The target is the flagellar protein FliT from Paenibacillus.

Target sequence: MSVDDYLDLLNYAKAIKDGQWQADIIERLKNLSAAAESPQIQEESVIELWSRFDAINIMIMKLFEKLRENEHSEQQFQWKEQLWELRLERSILSKKILNRYIRIR

Starting minibinder: SKEERERLKALLKMLLEHSKAKVKELEEAEKAIESSSPDTEDTREELEMISSMRAFHKEVMKKMEEMLRELQ

Predicted starting complex, target first:
Amino acid sequence: MSVDDYLDLLNYAKAIKDGQWQADIIERLKNLSAAAESPQIQEESVIELWSRFDAINIMIMKLFEKLRENEHSEQQFQWKEQLWELRLERSILSKKILNRYIRIR
Amino acid sequence: SKEERERLKALLKMLLEHSKAKVKELEEAEKAIESSSPDTEDTREELEMISSMRAFHKEVMKKMEEMLRELQ
Repeated sequence: MSVDDYLDLLNYAKAIKDGQWQADIIERLKNLSAAAESPQIQEESVIELWSRFDAINIMIMKLFEKLRENEHSEQQFQWKEQLWELRLERSILSKKILNRYIRIR
Repeated sequence: SKEERERLKALLKMLLEHSKAKVKELEEAEKAIESSSPDTEDTREELEMISSMRAFHKEVMKKMEEMLRELQ
């Protein structure tokens, strides 16, 4: 999870007016600058997993909203393709999140 | 370390409250869709996804509550 990913998530949280979520992302960004940034450490960070999971769920819900509001748009195919990709990523992230709670010693 | 344990507790409490808020948002979204949207394949898929999201949050909340009790 890169800083750019967190900045994208922060913009998304601002767009949906989730102030508690914005504060959590900002705090995570501060902690990220204080720690060594290895891919393994980032992948094990529960905040990064939750942030990405929530962003994906928001994107999924936005795509469903677009499908409902634009029933005859030529972009329907693209939106369903994007939904498919996000559903797969969501499944991967949900398993990673659940595994973090199983492996905590 | 004691510092890591206290950070874990604070993190779990924050995530627990986050999941509680998301369950409420998803319940409201489900009701709004059921009351205002036609019964189409896309609507059924959306409701199914919302149900899956709610179930996931409830499952994780249970695990977080168990972990908080163990860290007491």

Every structure and binding outcome here is a prediction from computer models of the complex, not a measurement.

Q: With asparagine in place of the binder's Ser19 and tyrosine in place of its His57, where does the variant land relative to the starting design, our reference?

A: On par, by prediction. Asn19, on the first helix, settles against target Trp50, which serine only grazed. Tyr57, on the second, keeps histidine's contact with Trp50, adds target Phe53 and hydrogen-bonds to target Asp54 and Asn57. The extra contacts bring no clear gain, so the reference stays.

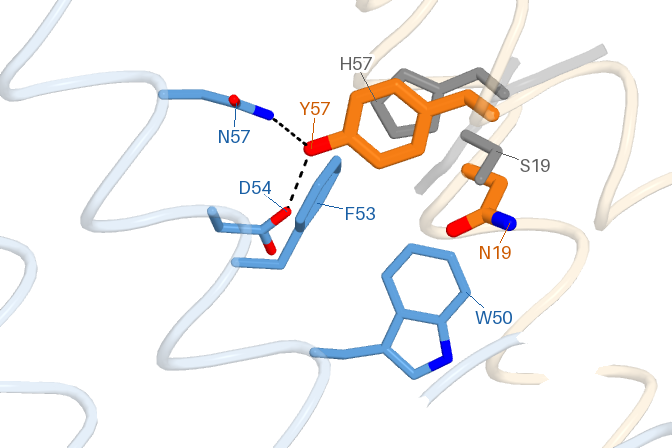
Tyr57 and Asn19 near Trp50, Phe53, Asp54 and Asn57, with old side chains gray, new ones orange and target residues blue. Each close-up shows one of several predicted models, with close polar atoms joined by dashes; some don't hold up in repeat predictions, and the text doesn't count them.

Q: What happens to predicted affinity with glutamine in place of Lys22, phenylalanine in place of Asp42 and lysine in place of Ile50?

A: It drops sharply, and no reliable pose emerges. In the reference, Lys22 brushes target Asp18 and Asp54, Asp42 forms a salt bridge with target Lys80, and Ile50 rests on target Met61. Putting a charge beside that methionine may be costly, but no edit is isolated.

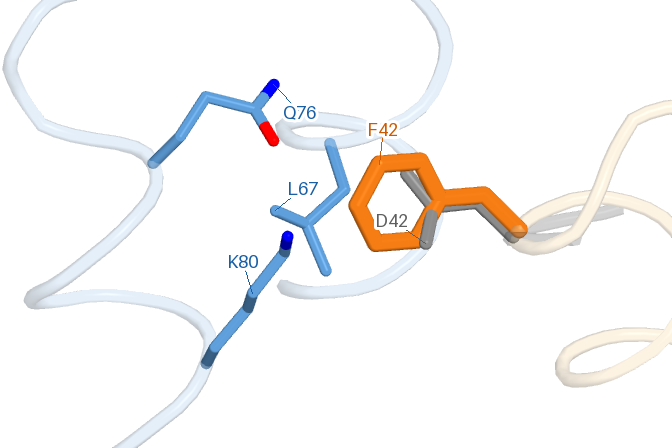
Phenylalanine in place of Asp42, with target Leu67, Gln76 and Lys80.

Q: Does tyrosine in place of both Lys22 and Glu59 strengthen or weaken the modelled complex?

A: It weakens it greatly, leaving no trustworthy pose. Glu59 had leaned on target Leu98. Lys22 hardly touches the target, but this second setback suggests its charge may matter near the target's aspartates.

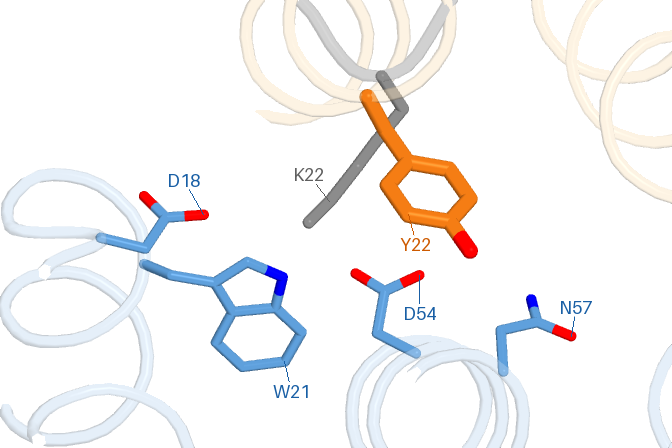
Tyrosine in place of Lys22, overlaid on the earlier pose, with target Asp18, Trp21, Asp54 and Asn57.

Q: Where do arginine in place of His18, phenylalanine in place of Lys22 and leucine in place of His57 leave the design?

A: Far below the reference in the prediction, and in a different pose. His18 had touched target Trp21 and hydrogen-bonded to Asp54; arginine makes a salt bridge with that aspartate. Phe22 lands on target Ile60, Met61 and Phe64, while Leu57 loses target Trp50. The new ring may favor a poorer docking arrangement.

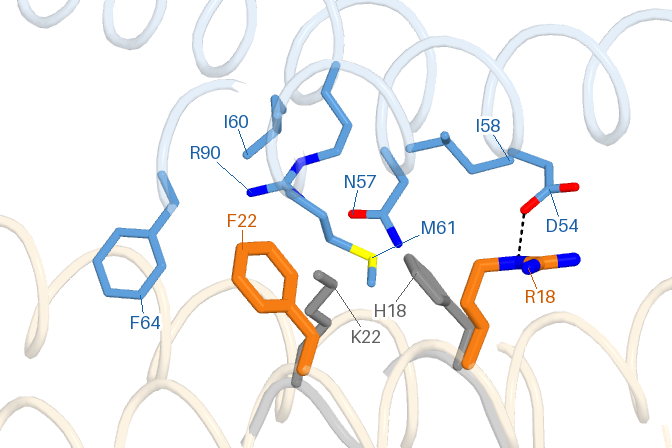
Arg18 and Phe22, with the old binder overlaid on the new pose, near target Asp54, Ile58, Ile60, Met61 and Phe64.

Q: What do valine in place of Asp42 and lysine in place of Glu59 do to predicted affinity?

A: They raise it, and this becomes the reference. Early in the second helix, Val42 trades the salt bridge with target Lys80 for packing against target Leu67 and Arg68, a plausible fit for a small nonpolar side chain. Lys59 touches target Leu98 just as glutamate did. Either edit could be responsible.

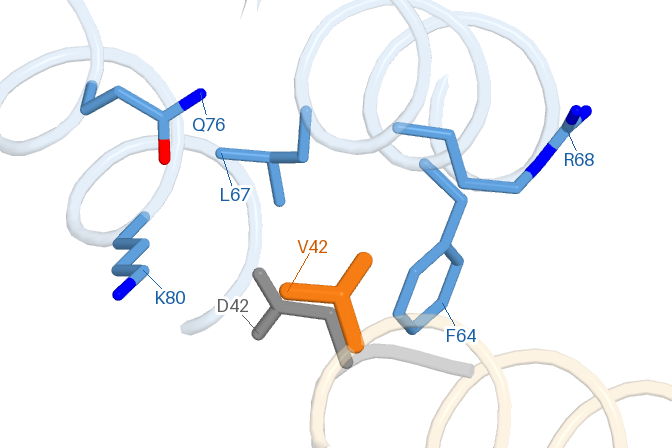
Valine in place of Asp42, with target Phe64, Leu67, Arg68, Gln76 and Lys80.

Q: Is the modelled complex stronger or weaker with serine in place of Leu11 and tyrosine in place of both Leu15 and Glu46?

A: Stronger, and all three edits carry forward. On the first helix, Ser11 gives up leucine's contact with target Ile47, but the larger Tyr15 covers target Val46 as well as Trp50. Tyr46 keeps target Phe64 and swaps a salt bridge with target Arg68 for contact with Met61 and a hydrogen bond to Glu65. Broader aromatic packing may help, though the credit cannot be divided.

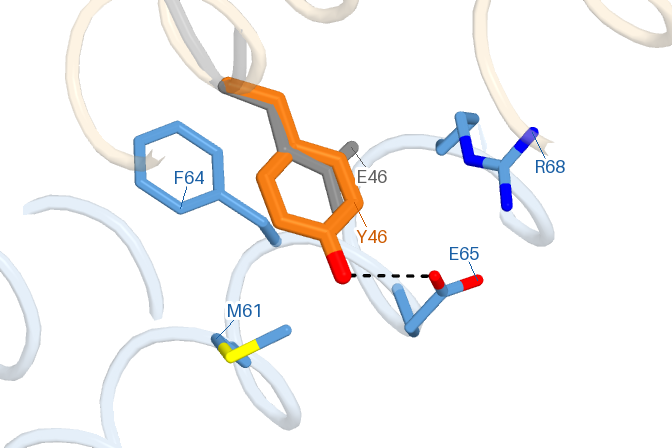
Tyrosine in place of Glu46, with target Met61, Phe64, Glu65 and Arg68.

Q: How does a variant with aspartate in place of both Ser37 and Ser52, and arginine in place of Met67, compare with the reference?

A: It is predicted to be level, so the reference holds. Hydrogen bonds become salt bridges, from Asp37 in the loop to target Arg68 and from Asp52 to target Arg90. Arg67 keeps methionine's contact with target Tyr101 but loses Ile104. Gains and losses may cancel.

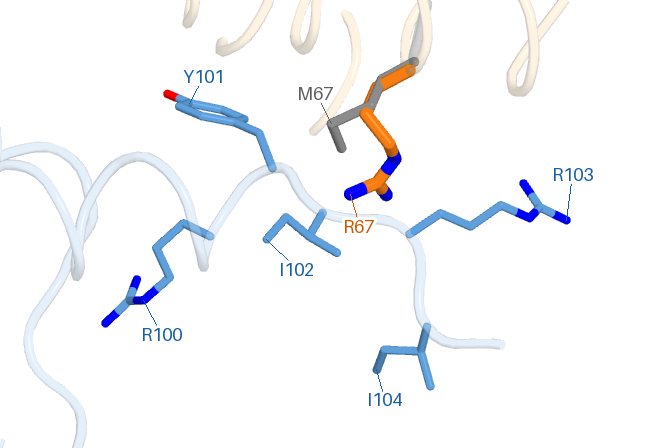
Arginine in place of Met67, with target Arg100, Tyr101, Ile102, Arg103 and Ile104.

Q: How does predicted affinity respond to aspartate in place of Ser37, valine in place of Tyr46 and tryptophan in place of Phe56?

A: It falls steeply, with no dependable pose. Phe56 normally nestles among target Trp50, Phe53, Ser94, Ile97 and Leu98, where tryptophan may be too bulky. Valine probably cannot match tyrosine's reach to target Phe64. Asp37 was tolerated in the previous trial, making it a weaker suspect.

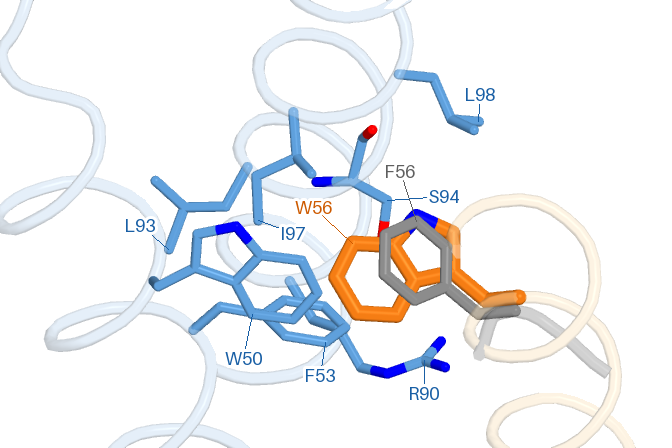
Tryptophan in place of Phe56, overlaid on the earlier pose, with target Trp50, Phe53, Ser94, Ile97 and Leu98.

Q: Do tryptophan in place of Ile33, isoleucine in place of Met53 and valine in place of His57 tighten or loosen the modelled complex?

A: They loosen it considerably. Trp33 reaches target Phe64, Glu65 and Arg68, where isoleucine made little contact. But Ile53 leaves target Ile60 and Met61 for Phe53 and Arg90, and Val57 loses target Trp50. These shorter, branched side chains may fit the middle of the interface poorly.

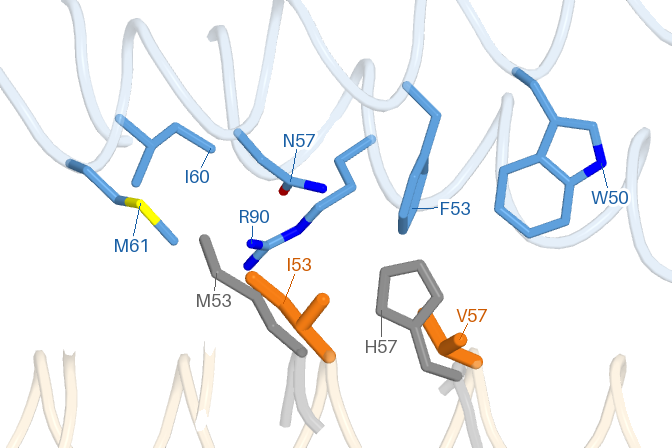
Ile53 and Val57, with target Trp50, Phe53, Asn57, Ile60, Met61 and Arg90.

Q: Where does the design land with methionine in place of Phe56, glutamate in place of Lys63 and histidine in place of Leu71?

A: Far below the reference, the model says. Met56 keeps most of the ring's neighbors but loses target Trp50, as does the binder's His18. Glu63 exchanges packing on target Leu98, Tyr101 and Ile102 for a salt bridge with Arg105. Position 71 makes no lasting contact either way. New charge pairs apparently cannot replace the lost packing.

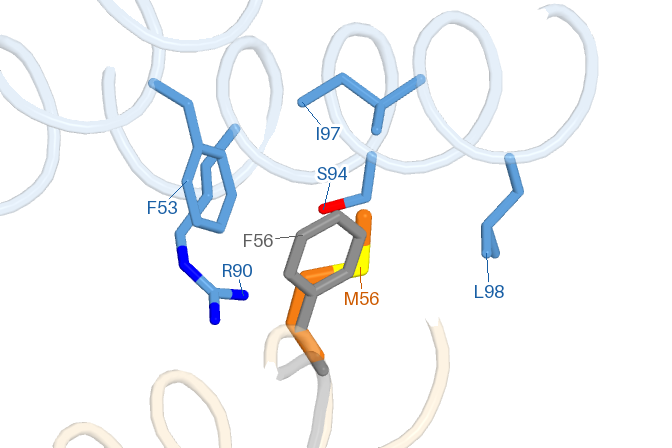
Methionine in place of Phe56, with the old binder overlaid on the new pose, near target Phe53, Ser94, Ile97 and Leu98.

Q: What do glutamate in place of Tyr46 and isoleucine in place of Met67 do to predicted affinity?

A: They leave it about unchanged, and neither is kept. Glu46 gives up target Met61 and Glu65 but restores the salt bridge to Arg68, while the binder's Ile50 regains Met61. Ile67 touches target Tyr101 and Ile104, as methionine did. Tyrosine at 46 therefore looks dispensable.

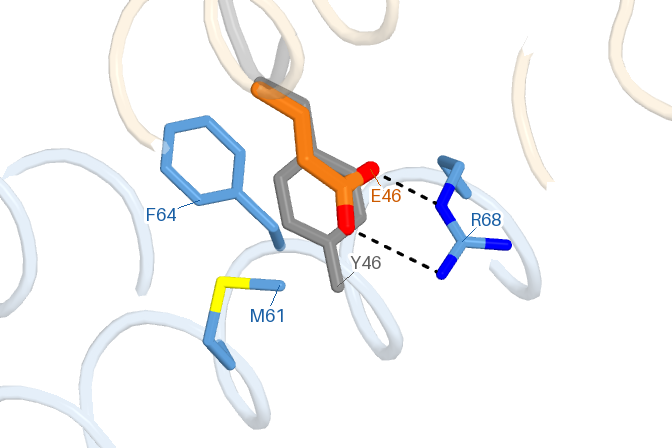
Glutamate in place of Tyr46, with the old binder overlaid on the new pose, near target Met61, Phe64 and Arg68.

Q: Do methionine in place of Leu8, isoleucine in place of Phe56 and alanine in place of Glu70 strengthen or weaken the modelled complex?

A: They weaken it severely, and the pose becomes uncertain. In the reference, Leu8 rests on target Ile104 and Glu70 skims it. Isoleucine may underfill the space Phe56 occupies beside target Trp50, though the other edits could contribute.

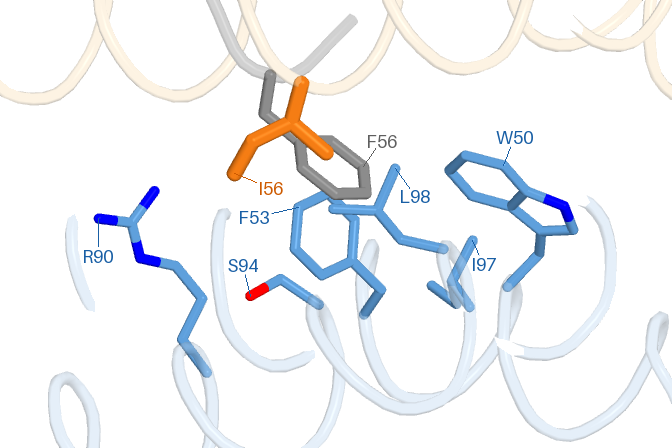
Isoleucine in place of Phe56, with target Trp50, Phe53, Arg90, Ser94, Ile97 and Leu98.

Q: Where do methionine in place of Leu8, isoleucine in place of Leu26 and aspartate in place of Ser37 put the design?

A: Far below the reference, by prediction. Met8 still touches target Ile104, but Ile26 loses target Met61 and Asp37 loses target Arg68. The binder's Tyr46 also lets go of target Glu65. These modest losses do not fully explain so large a drop.

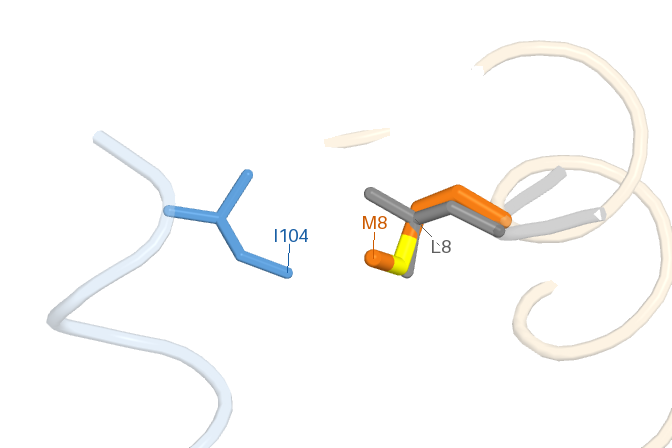
Methionine in place of Leu8, beside target Ile104.

Q: What happens to predicted affinity with valine in place of Tyr46 and isoleucine in place of Met64?

A: It plunges, and no credible pose remains. Tyr46 had spanned target Met61, Phe64 and Glu65, and Met64 had touched target Tyr101. Both new residues branch close to the backbone, which helices tend to disfavor. Val46 has now appeared in two steep drops, though never alone.

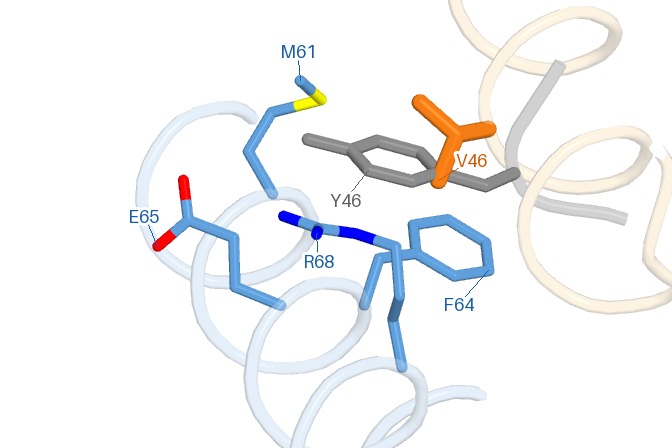
Valine in place of Tyr46, with target Met61, Phe64, Glu65 and Arg68.

Q: Do glutamate in place of Tyr46, isoleucine in place of Val60 and leucine in place of Lys63 strengthen or weaken the modelled complex?

A: They strengthen it, giving a new reference. Glu46 again pairs with target Arg68. The binder's Ile60 meets the same target residues as valine, Trp50, Leu98 and Tyr101, perhaps more snugly. Leu63 keeps target Tyr101 and trades Leu98 and Ile102 for Arg105, which also gains a salt bridge from the binder's Glu66. Since Glu46 came out level in an earlier pairing, the hydrophobic edits are the likelier source of the gain.

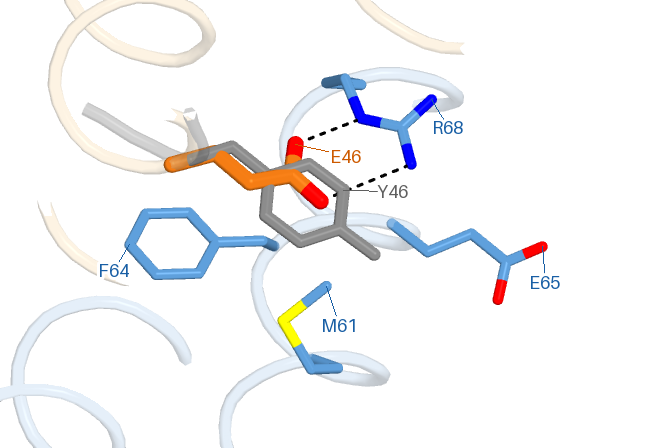
Glutamate in place of Tyr46, with target Met61, Phe64, Glu65 and Arg68.

Q: Where does a variant with phenylalanine in place of Tyr15, aspartate in place of Glu46 and valine in place of Met67 land?

A: Below the reference in the prediction. Phe15 keeps target Val46 and Trp50 and adds Ile47. Asp46 retains the salt bridge to target Arg68 but no longer packs against it, and Val67 loses target Tyr101. The shorter side chains may simply lack reach.

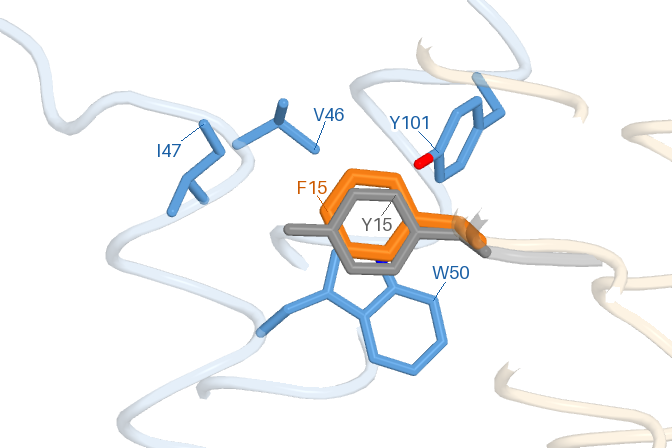
Phenylalanine in place of Tyr15, with target Val46, Ile47, Trp50 and Tyr101.

Q: What do glutamine in place of Glu45, isoleucine in place of Met49 and arginine in place of Glu70 do to predicted affinity?

A: They lower it greatly. Gln45 stays on target Phe64, but Ile49 loses methionine's contacts with target Ile60 and Arg87. Arg70 forfeits the salt bridge to target Arg105, which also parts from the binder's Leu63, Glu66 and Met67. Charge repulsion and lost packing are both plausible causes.

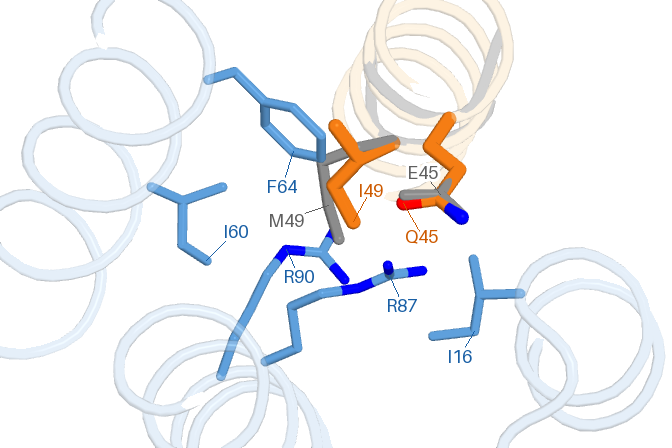
Ile49 and Gln45, with the old binder overlaid on the new pose, near target Ile60, Phe64, Arg87 and Arg90.

Q: Is the modelled complex stronger or weaker with valine in place of Ala29, leucine in place of Phe56 and tyrosine in place of Glu70?

A: Much weaker, with no convincing pose. Ala29 had no regular target contact. The other edits remove the ring beside target Trp50 and Phe53 and the acid paired with target Arg105, and either loss could matter.

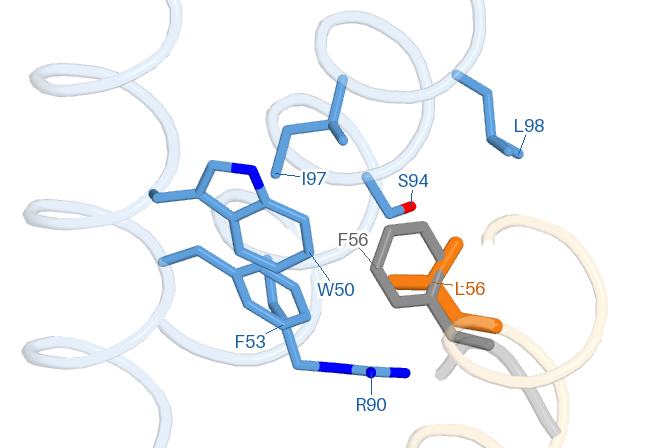
Leucine in place of Phe56, with target Trp50, Phe53, Arg90, Ser94, Ile97 and Leu98.

The best design overall comes from the fifteenth trial. It carries Ser11, Tyr15, Val42, Lys59, Ile60 and Leu63, with position 46 back at its original glutamate. It is predicted to bind far better than the start, with a confidently modelled interface.

Final sequence: SKEERERLKASLKMYLEHSKAKVKELEEAEKAIESSSPDTEVTREELEMISSMRAFHKKIMKLMEEMLRELQ

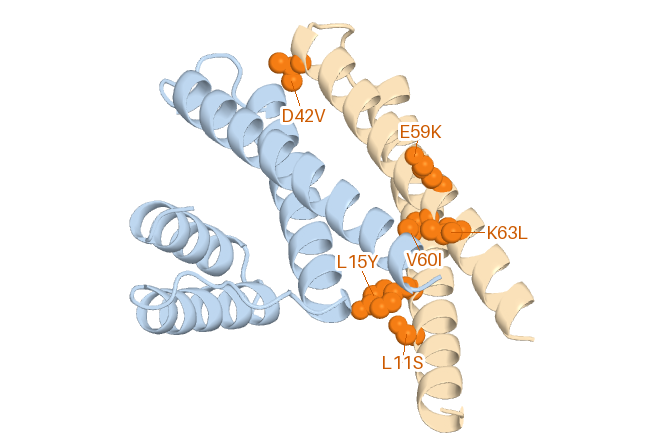
The final complex, with the target pale blue, the binder pale orange and side chains that differ from the start as orange spheres.

Because edits came in groups, the lessons for individual positions are inferences. The predictions favor a hydrophobic face along the binder's second helix, centered on Phe56 against target Trp50, Phe53 and Ile97. Met49 and Met53 supply long, flexible side chains for target Ile60 and Phe64 or Met61. The binder's Ile60, Leu63 and Met67 cover target Tyr101, and Val42 meets target Leu67. From the first helix, Tyr15 and His18 help enclose target Trp50, with His18 also hydrogen-bonding to Asp54.

Around that packing, the models favor polar partners for the target's arginines: Glu46 for Arg68, Ser52 for Arg90, and Glu66 and Glu70 for Arg105. Tyrosine is also tolerated at binder positions 46 and 57. The predictions argue against replacing Phe56, Lys22 or Glu70, against methionine at 8, and against shorter branched residues at 46, 49, 53 or 57, since every variant with such an edit fell far behind.